Changing a minibinder against a Desulfovibrionaceae HD domain protein

The target is an HD domain-containing protein from Desulfovibrionaceae, possibly just one domain of the full protein. Its binding site combines helices and loops.

Target sequence: MTIDIMGHRERFLAFVENYVAGAQNGPLRLKVEHSFRVLEHAELLATTELSAAPEAADQETARAALLAALYHDCGRFPQFRDYHTFMDAQSVDHAQLGVDVIREQGFLRSEPDRVRELVETAVRLHNRYALPPDLTPEARLIADMVRDADKLDILRIMVEHLDGALPEKDSVFLSVRDDPDAWTPSVVADVLAGRVARYGDLRYVNDFRLLLGTWLHELNFPATREALARSGLMNTVLDGLPHAPEVDKAAAYLRGLLPGRTTDSAREASDVQNLKK

Starting 94-residue minibinder: MKLTKKEKEKEKELKEKVVRFIYLIINIDREYIGKSNPPFVLILLANQFGTSEEDKKIIRKMIKFVLKNYKDYKNEEDFKRAKELAKEIEKLLN

Predicted starting complex, target first:
């Protein structure tokens, strides 16, 4: 499925240009890069999940998902300009501000009303823990695609800080101790109970690894779990854990939430390779 | 400008307390407001604060905003801990 949104990419780039000029705007440049990576993930999810259900394959629905992914964080730019932070608790709800930006800038002026409504709904809700129960199936599908796509790129960013550039001194950056043999029992208990771990309980780098593992509970699509498994990101997170009985149990539980062994992944990759060639 | 050893230790303590304050507010967002946990990128960016006068103003503004807008949760343990931590942060800013 190929959806042409080049005009929207150009609108987005023109909009962010006003914000990313200057050396002090490095954090905003990261948000531009993030937005395009989230769009790439949304393209994967739309191709995989919609094509798996041909009756639900709707170019307008897929288009809305891609536009919602592209624009989902556009509220971050005036948020950072006005408050010098990306924390909603320090400023404003960036999801609602994003809807305001979309409307003020007229980003969706060329789109049908249905697409505009779907995109705005997904952007407004992308930062919610749970979606309202009264969403239409299409609105829920699009919102969940954006939320999963967002988590994929955020997890990549977090793993880069843990794996490739996490010397012992830098672990203080996350307000945790880099003790490779320590963990917090309550975080392990949360994992084994199937809960997402609490940030307030983190004391050690190993607790942070466990918390990232619990994000598996929040993913909405099989395609997201497959992409995460194929990337190796979760293996990087879990391989850094110490070998102790309760930690080993937690790690095994989390690994069990990922799709199949290497054989299943190799069969899938081989099938895709054969089709492309 | 170079920081002395004492200034570096104070900056490290400040960053740790600010990140811990943010963690407590994230818990409130999740449990009582219904917001998805903010991206860890926000936590990493918040830890870029140092001891410049501009950074101190931003930190004070954050604390004031949170304590005002989250006061409905004043009886929650995470808010009580955040309020006490805010006092410690203010000492480090002075």

The binder's first helix lay along target V172 to S175 and V196 to L202, the following loop met target N127 to Y129, and its third helix faced target H84 to S91. All structures and binding outcomes here were computed predictions, and none was measured. Each mutant was compared with the parent sequence, meaning the best design up to that point.

1. F49N+Y70F changed a loop residue with no consistent target contact and a third-helix tyrosine that rested on target A89. The mutant underperformed in silico and had no reliably predicted binding arrangement. Losing either the aromatic ring or the hydroxyl may have unsettled the binder, but the two effects could not be separated.

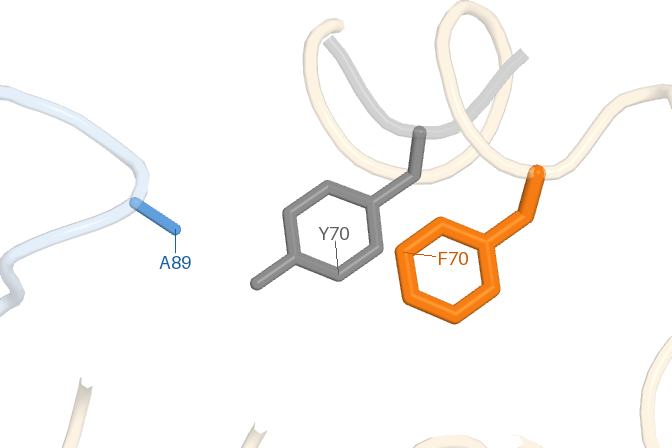
Y70F beside target A89, with the old side chain in gray, the new one in orange and target residues in blue. Throughout, dashed lines are the polar contacts of just the one model drawn; the text counts only contacts that most of the models share.

2. E16Y+S36N replaced a first-helix glutamate that touched target V172 and hydrogen-bonded through its backbone to S175, and a loop serine whose backbone paired with that of target N127. In silico, the mutant matched the parent sequence. Y16 leaned on target S175, while N36 kept the backbone pairing and touched target Y129. The exchanged contacts may have balanced out.

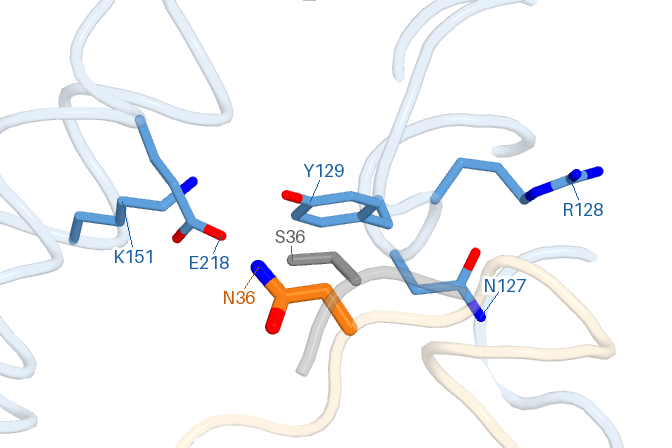
S36N with target N127, R128, Y129, K151 and E218.

3. N37H+L44G altered a loop asparagine that grazed target Y199 and a second-helix leucine that lay against target F173. Predicted performance was essentially unchanged. H37 only brushed target D88 and Y199, and G44 had no lasting contact. New packing elsewhere, on target L174 and M87, may have compensated.

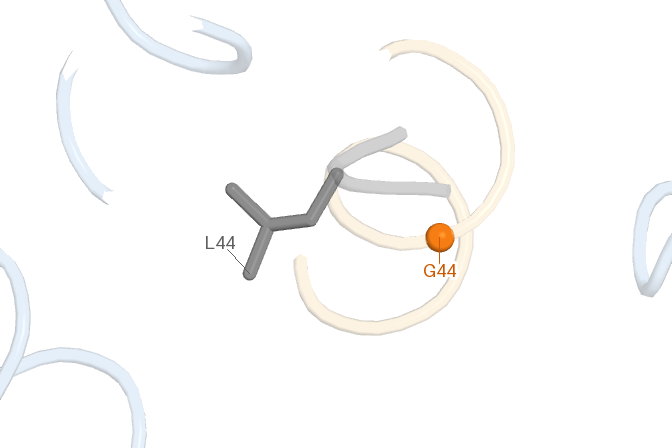
L44G, with the old binder laid onto the new pose and no target residue near enough to draw.

4. N27D put a negative charge on the first helix, where asparagine had touched target R198 and hydrogen-bonded to the backbone of Y199. This mutant outperformed by a wide margin in silico and became the parent sequence. D27 formed a salt bridge with target R198 and hydrogen bonds to the backbones of both Y199 and G200. A carboxylate likely suited this spot because it could accept bonds from backbone NH groups while sitting beside a positive charge.

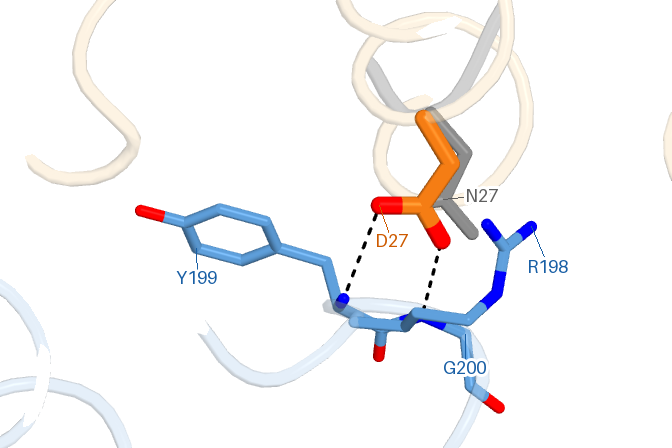
N27D with target R198, Y199 and G200.

5. G34S+F65S changed a loop glycine, paired backbone to backbone with target Y129, and a third-helix phenylalanine resting on target A89. The pair underperformed in silico. The binder shifted, S34 touched target N127 and R128 without the old pairing, and S65 hardly reached target A89. Binder S36 also lost its backbone bond to target N127. The loop may have needed glycine's flexibility, though the missing ring could also have been responsible.

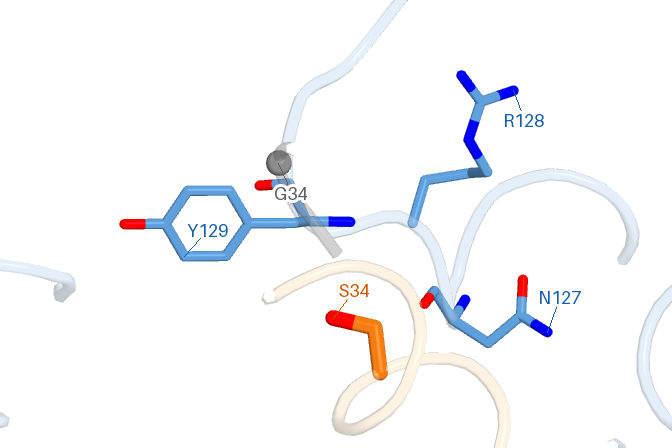
G34S with target N127, R128 and Y129, the old binder laid onto the new pose.

6. S36A removed the hydroxyl from the loop serine, which paired with the backbone of target N127 and now also touched Y129. In silico, it underperformed the parent sequence. The binder moved, A36 barely reached either partner, and binder K35 lost its salt bridge to target D93. Since asparagine had been tolerated in mutant 2, a small polar side chain may have helped hold this loop in shape.

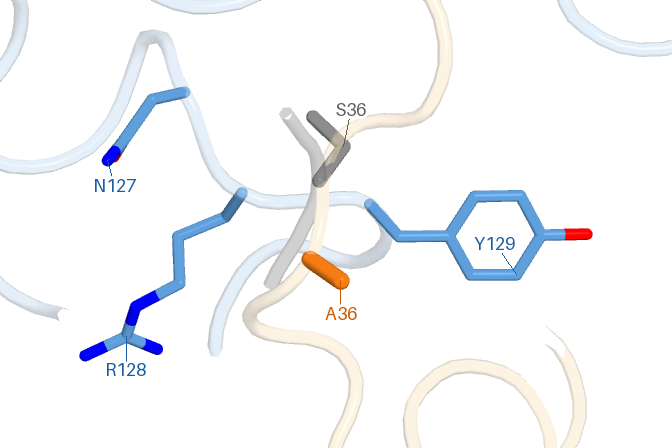
S36A with target N127, R128 and Y129.

7. R81E reversed a fourth-helix charge that sat near the similarly charged target R203. The mutant drew level with the parent sequence in silico. E81 found no stable partner, and the binder shifted, gaining some contacts and losing others. The apparent repulsion had probably cost little.

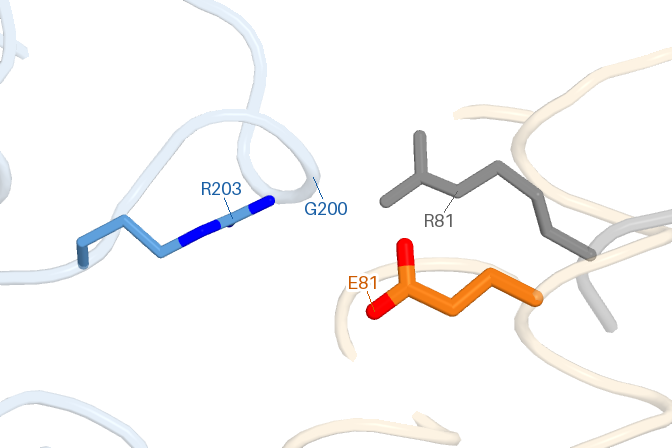
R81E with target G200 and R203.

8. Y23M+M62H replaced a first-helix tyrosine lying on target Y199 and L202, and a third-helix methionine touching target M87 and Q90. Together they outperformed in silico, and both were carried forward. In a shifted pose, M23 nestled against target Y199 and F208, while H62 touched target T85 and Q90 and hydrogen-bonded to the backbone of Y83. Flexible methionine plausibly fitted the aromatic patch, and histidine the more polar one, but neither change was tested alone.

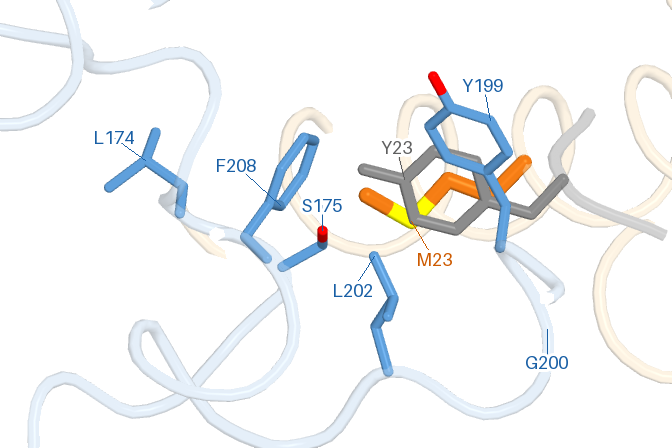
Y23M with target L174, S175, Y199, G200, L202 and F208.

9. L24A+V66I shortened a first-helix leucine that skimmed target G200 and enlarged a third-helix valine lying on target A89 and Q90. The computed outcome hardly moved. A24 made no regular contact, and I66 kept valine's partners. Position 24 seemed peripheral, and position 66 appeared to have room for another methyl group.

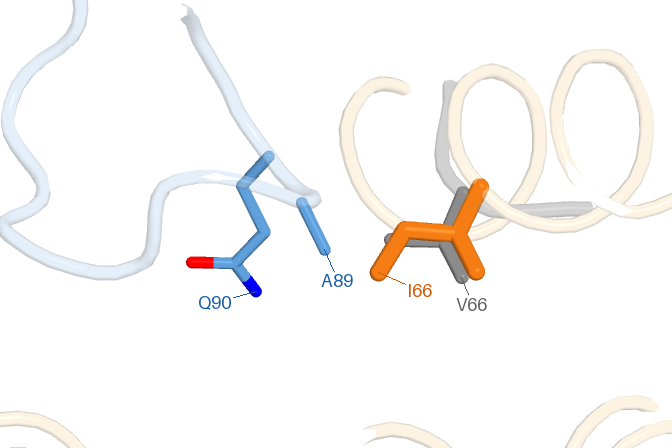
V66I with target A89 and Q90.

10. D27Y+F65L replaced the aspartate that touched target R198 and bonded to the Y199 and G200 backbones, along with the phenylalanine on target A89 and Q90. The mutant underperformed severely in silico, and no dependable pose emerged. Given mutant 4, swapping a compact carboxylate for a bulky ring was the likelier cause, although F65L may have contributed.

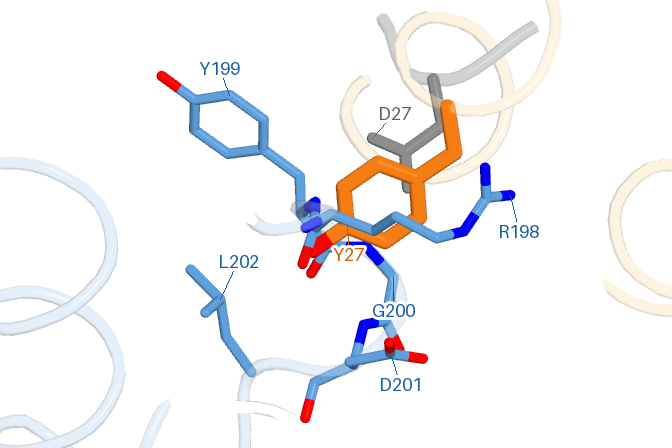
D27Y, laid onto the earlier design's pose, with target R198, Y199, G200, D201 and L202.

11. A46H enlarged a second-helix alanine that touched target S171. It performed on a par with the parent sequence in silico. H46 rested against target F173 instead, suggesting that this position had space for a ring but gained little from one.

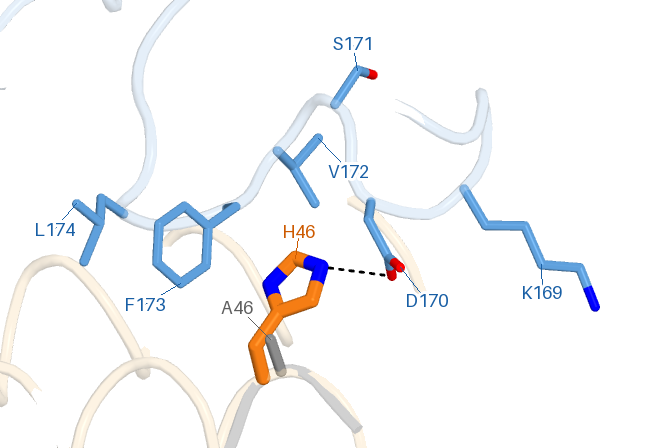
A46H with target K169, D170, S171, V172, F173 and L174.

12. E31Q+Y70F neutralized a first-helix glutamate that formed a salt bridge with target R198 and removed the hydroxyl from the tyrosine on target A89. In silico, the mutant underperformed by a large margin. Q31 lost steady contact, whereas F70 still touched target A89. That pointed to the lost charge pair, but Y70F had also been part of mutant 1, which underperformed, so the hydroxyl may have mattered too.

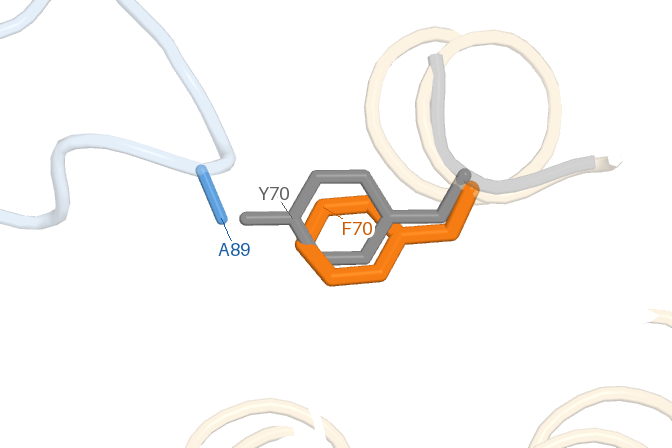
Y70F with target A89.

13. L42F+F65H changed a second-helix leucine on target V172 and Y199, and the phenylalanine on target A89 and Q90. The mutant neither outperformed nor underperformed in silico. F42 kept only target Y199, while H65 touched target Q90 and S91 and hydrogen-bonded to the S91 backbone. Histidine's flat ring may have stood in for phenylalanine, though the two changes could have offset each other.

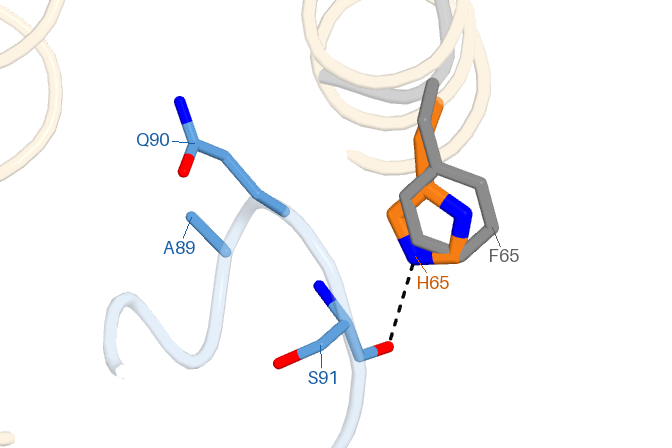
F65H with target A89, Q90 and S91.

14. F40A cut back a second-helix phenylalanine that pressed on target L30, K31, F86 and I157. This mutant outperformed in silico and became the new parent sequence. A40 only grazed target I157 and M158, while nearby binder L42 gained contact with target F208. Despite its many neighbors, the ring may have crowded the site, and removing it perhaps let the helix settle more comfortably.

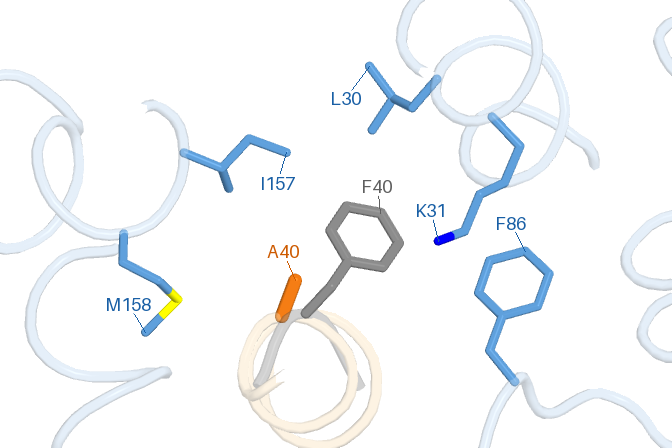
F40A with target L30, K31, F86, I157 and M158.

15. K35R swapped one positive side chain for another in the loop, where lysine formed a salt bridge with target D93. No clear difference appeared in silico. R35 lay against target D88 without the old bridge, and binder S36 lost touch with target Y129. That particular charge pair seemed dispensable, at least with arginine near another acidic residue.

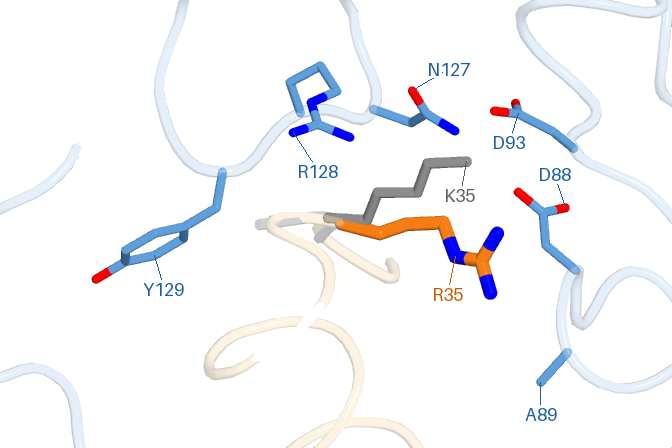
K35R with target D88, A89, D93, N127, R128 and Y129.

16. F65Y added a hydroxyl to the third-helix ring, which now lay on target Q90 and S91. It underperformed the parent sequence in silico. Y65 touched target A89 and Q90 and hydrogen-bonded to the S91 backbone. These contacts did not explain the decline, since histidine had bonded to the same backbone in mutant 13 without an overall loss.

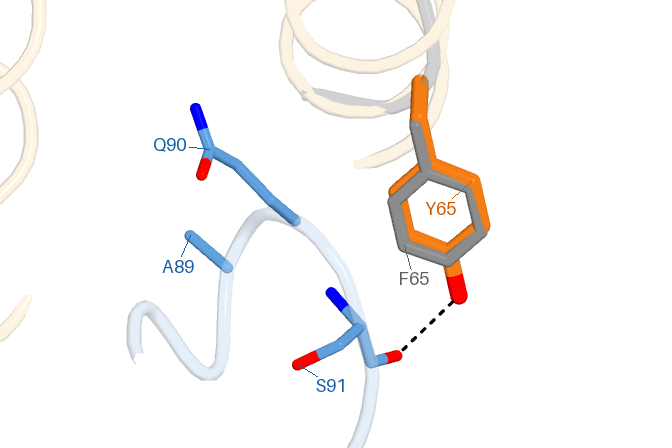
F65Y with target A89, Q90 and S91.

The best design was mutant 14, carrying Y23M+N27D+F40A+M62H. It far outperformed the starting design in silico, and its interface was predicted with confidence.

Final sequence: MKLTKKEKEKEKELKEKVVRFIMLIIDIDREYIGKSNPPAVLILLANQFGTSEEDKKIIRKHIKFVLKNYKDYKNEEDFKRAKELAKEIEKLLN

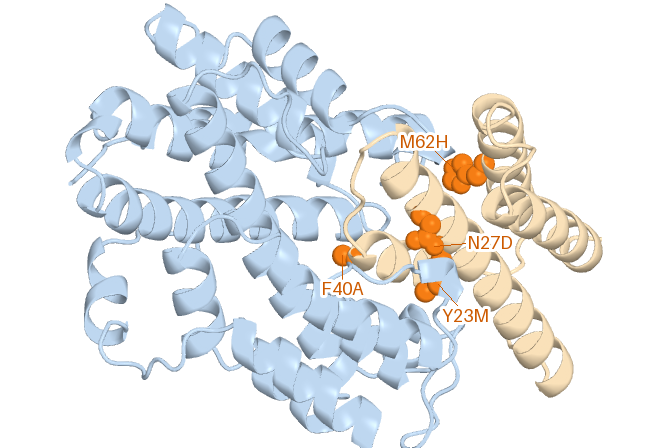
The final complex, with the target in pale blue, the binder in pale orange and side chains that differ from the start as orange spheres.

Above all, the predictions favored acidic binder residues around target R198 to G200. D27 had the clearest support and kept its backbone hydrogen bonds in the final model, where the salt bridges to target R198 came from binder E31 and D78. Beside them, binder M23, P39 and L42 supplied nonpolar packing against target Y199 and F208, while position 40 did better with alanine than with a bulky ring.

Along target N127 to Y129, the predictions favored a loop able to pair through its backbone, with glycine at binder position 34 and a small polar residue at 36. Facing target Y83 to S91, the preferred combination was binder H62, F65 and Y70, although histidine at 65 was tolerated in one paired mutant. The changes to avoid on their own evidence were S36A and F65Y. D27Y, E31Q, G34S, F49N, Y70F, F65S and F65L also warranted caution, though each appeared only alongside another change.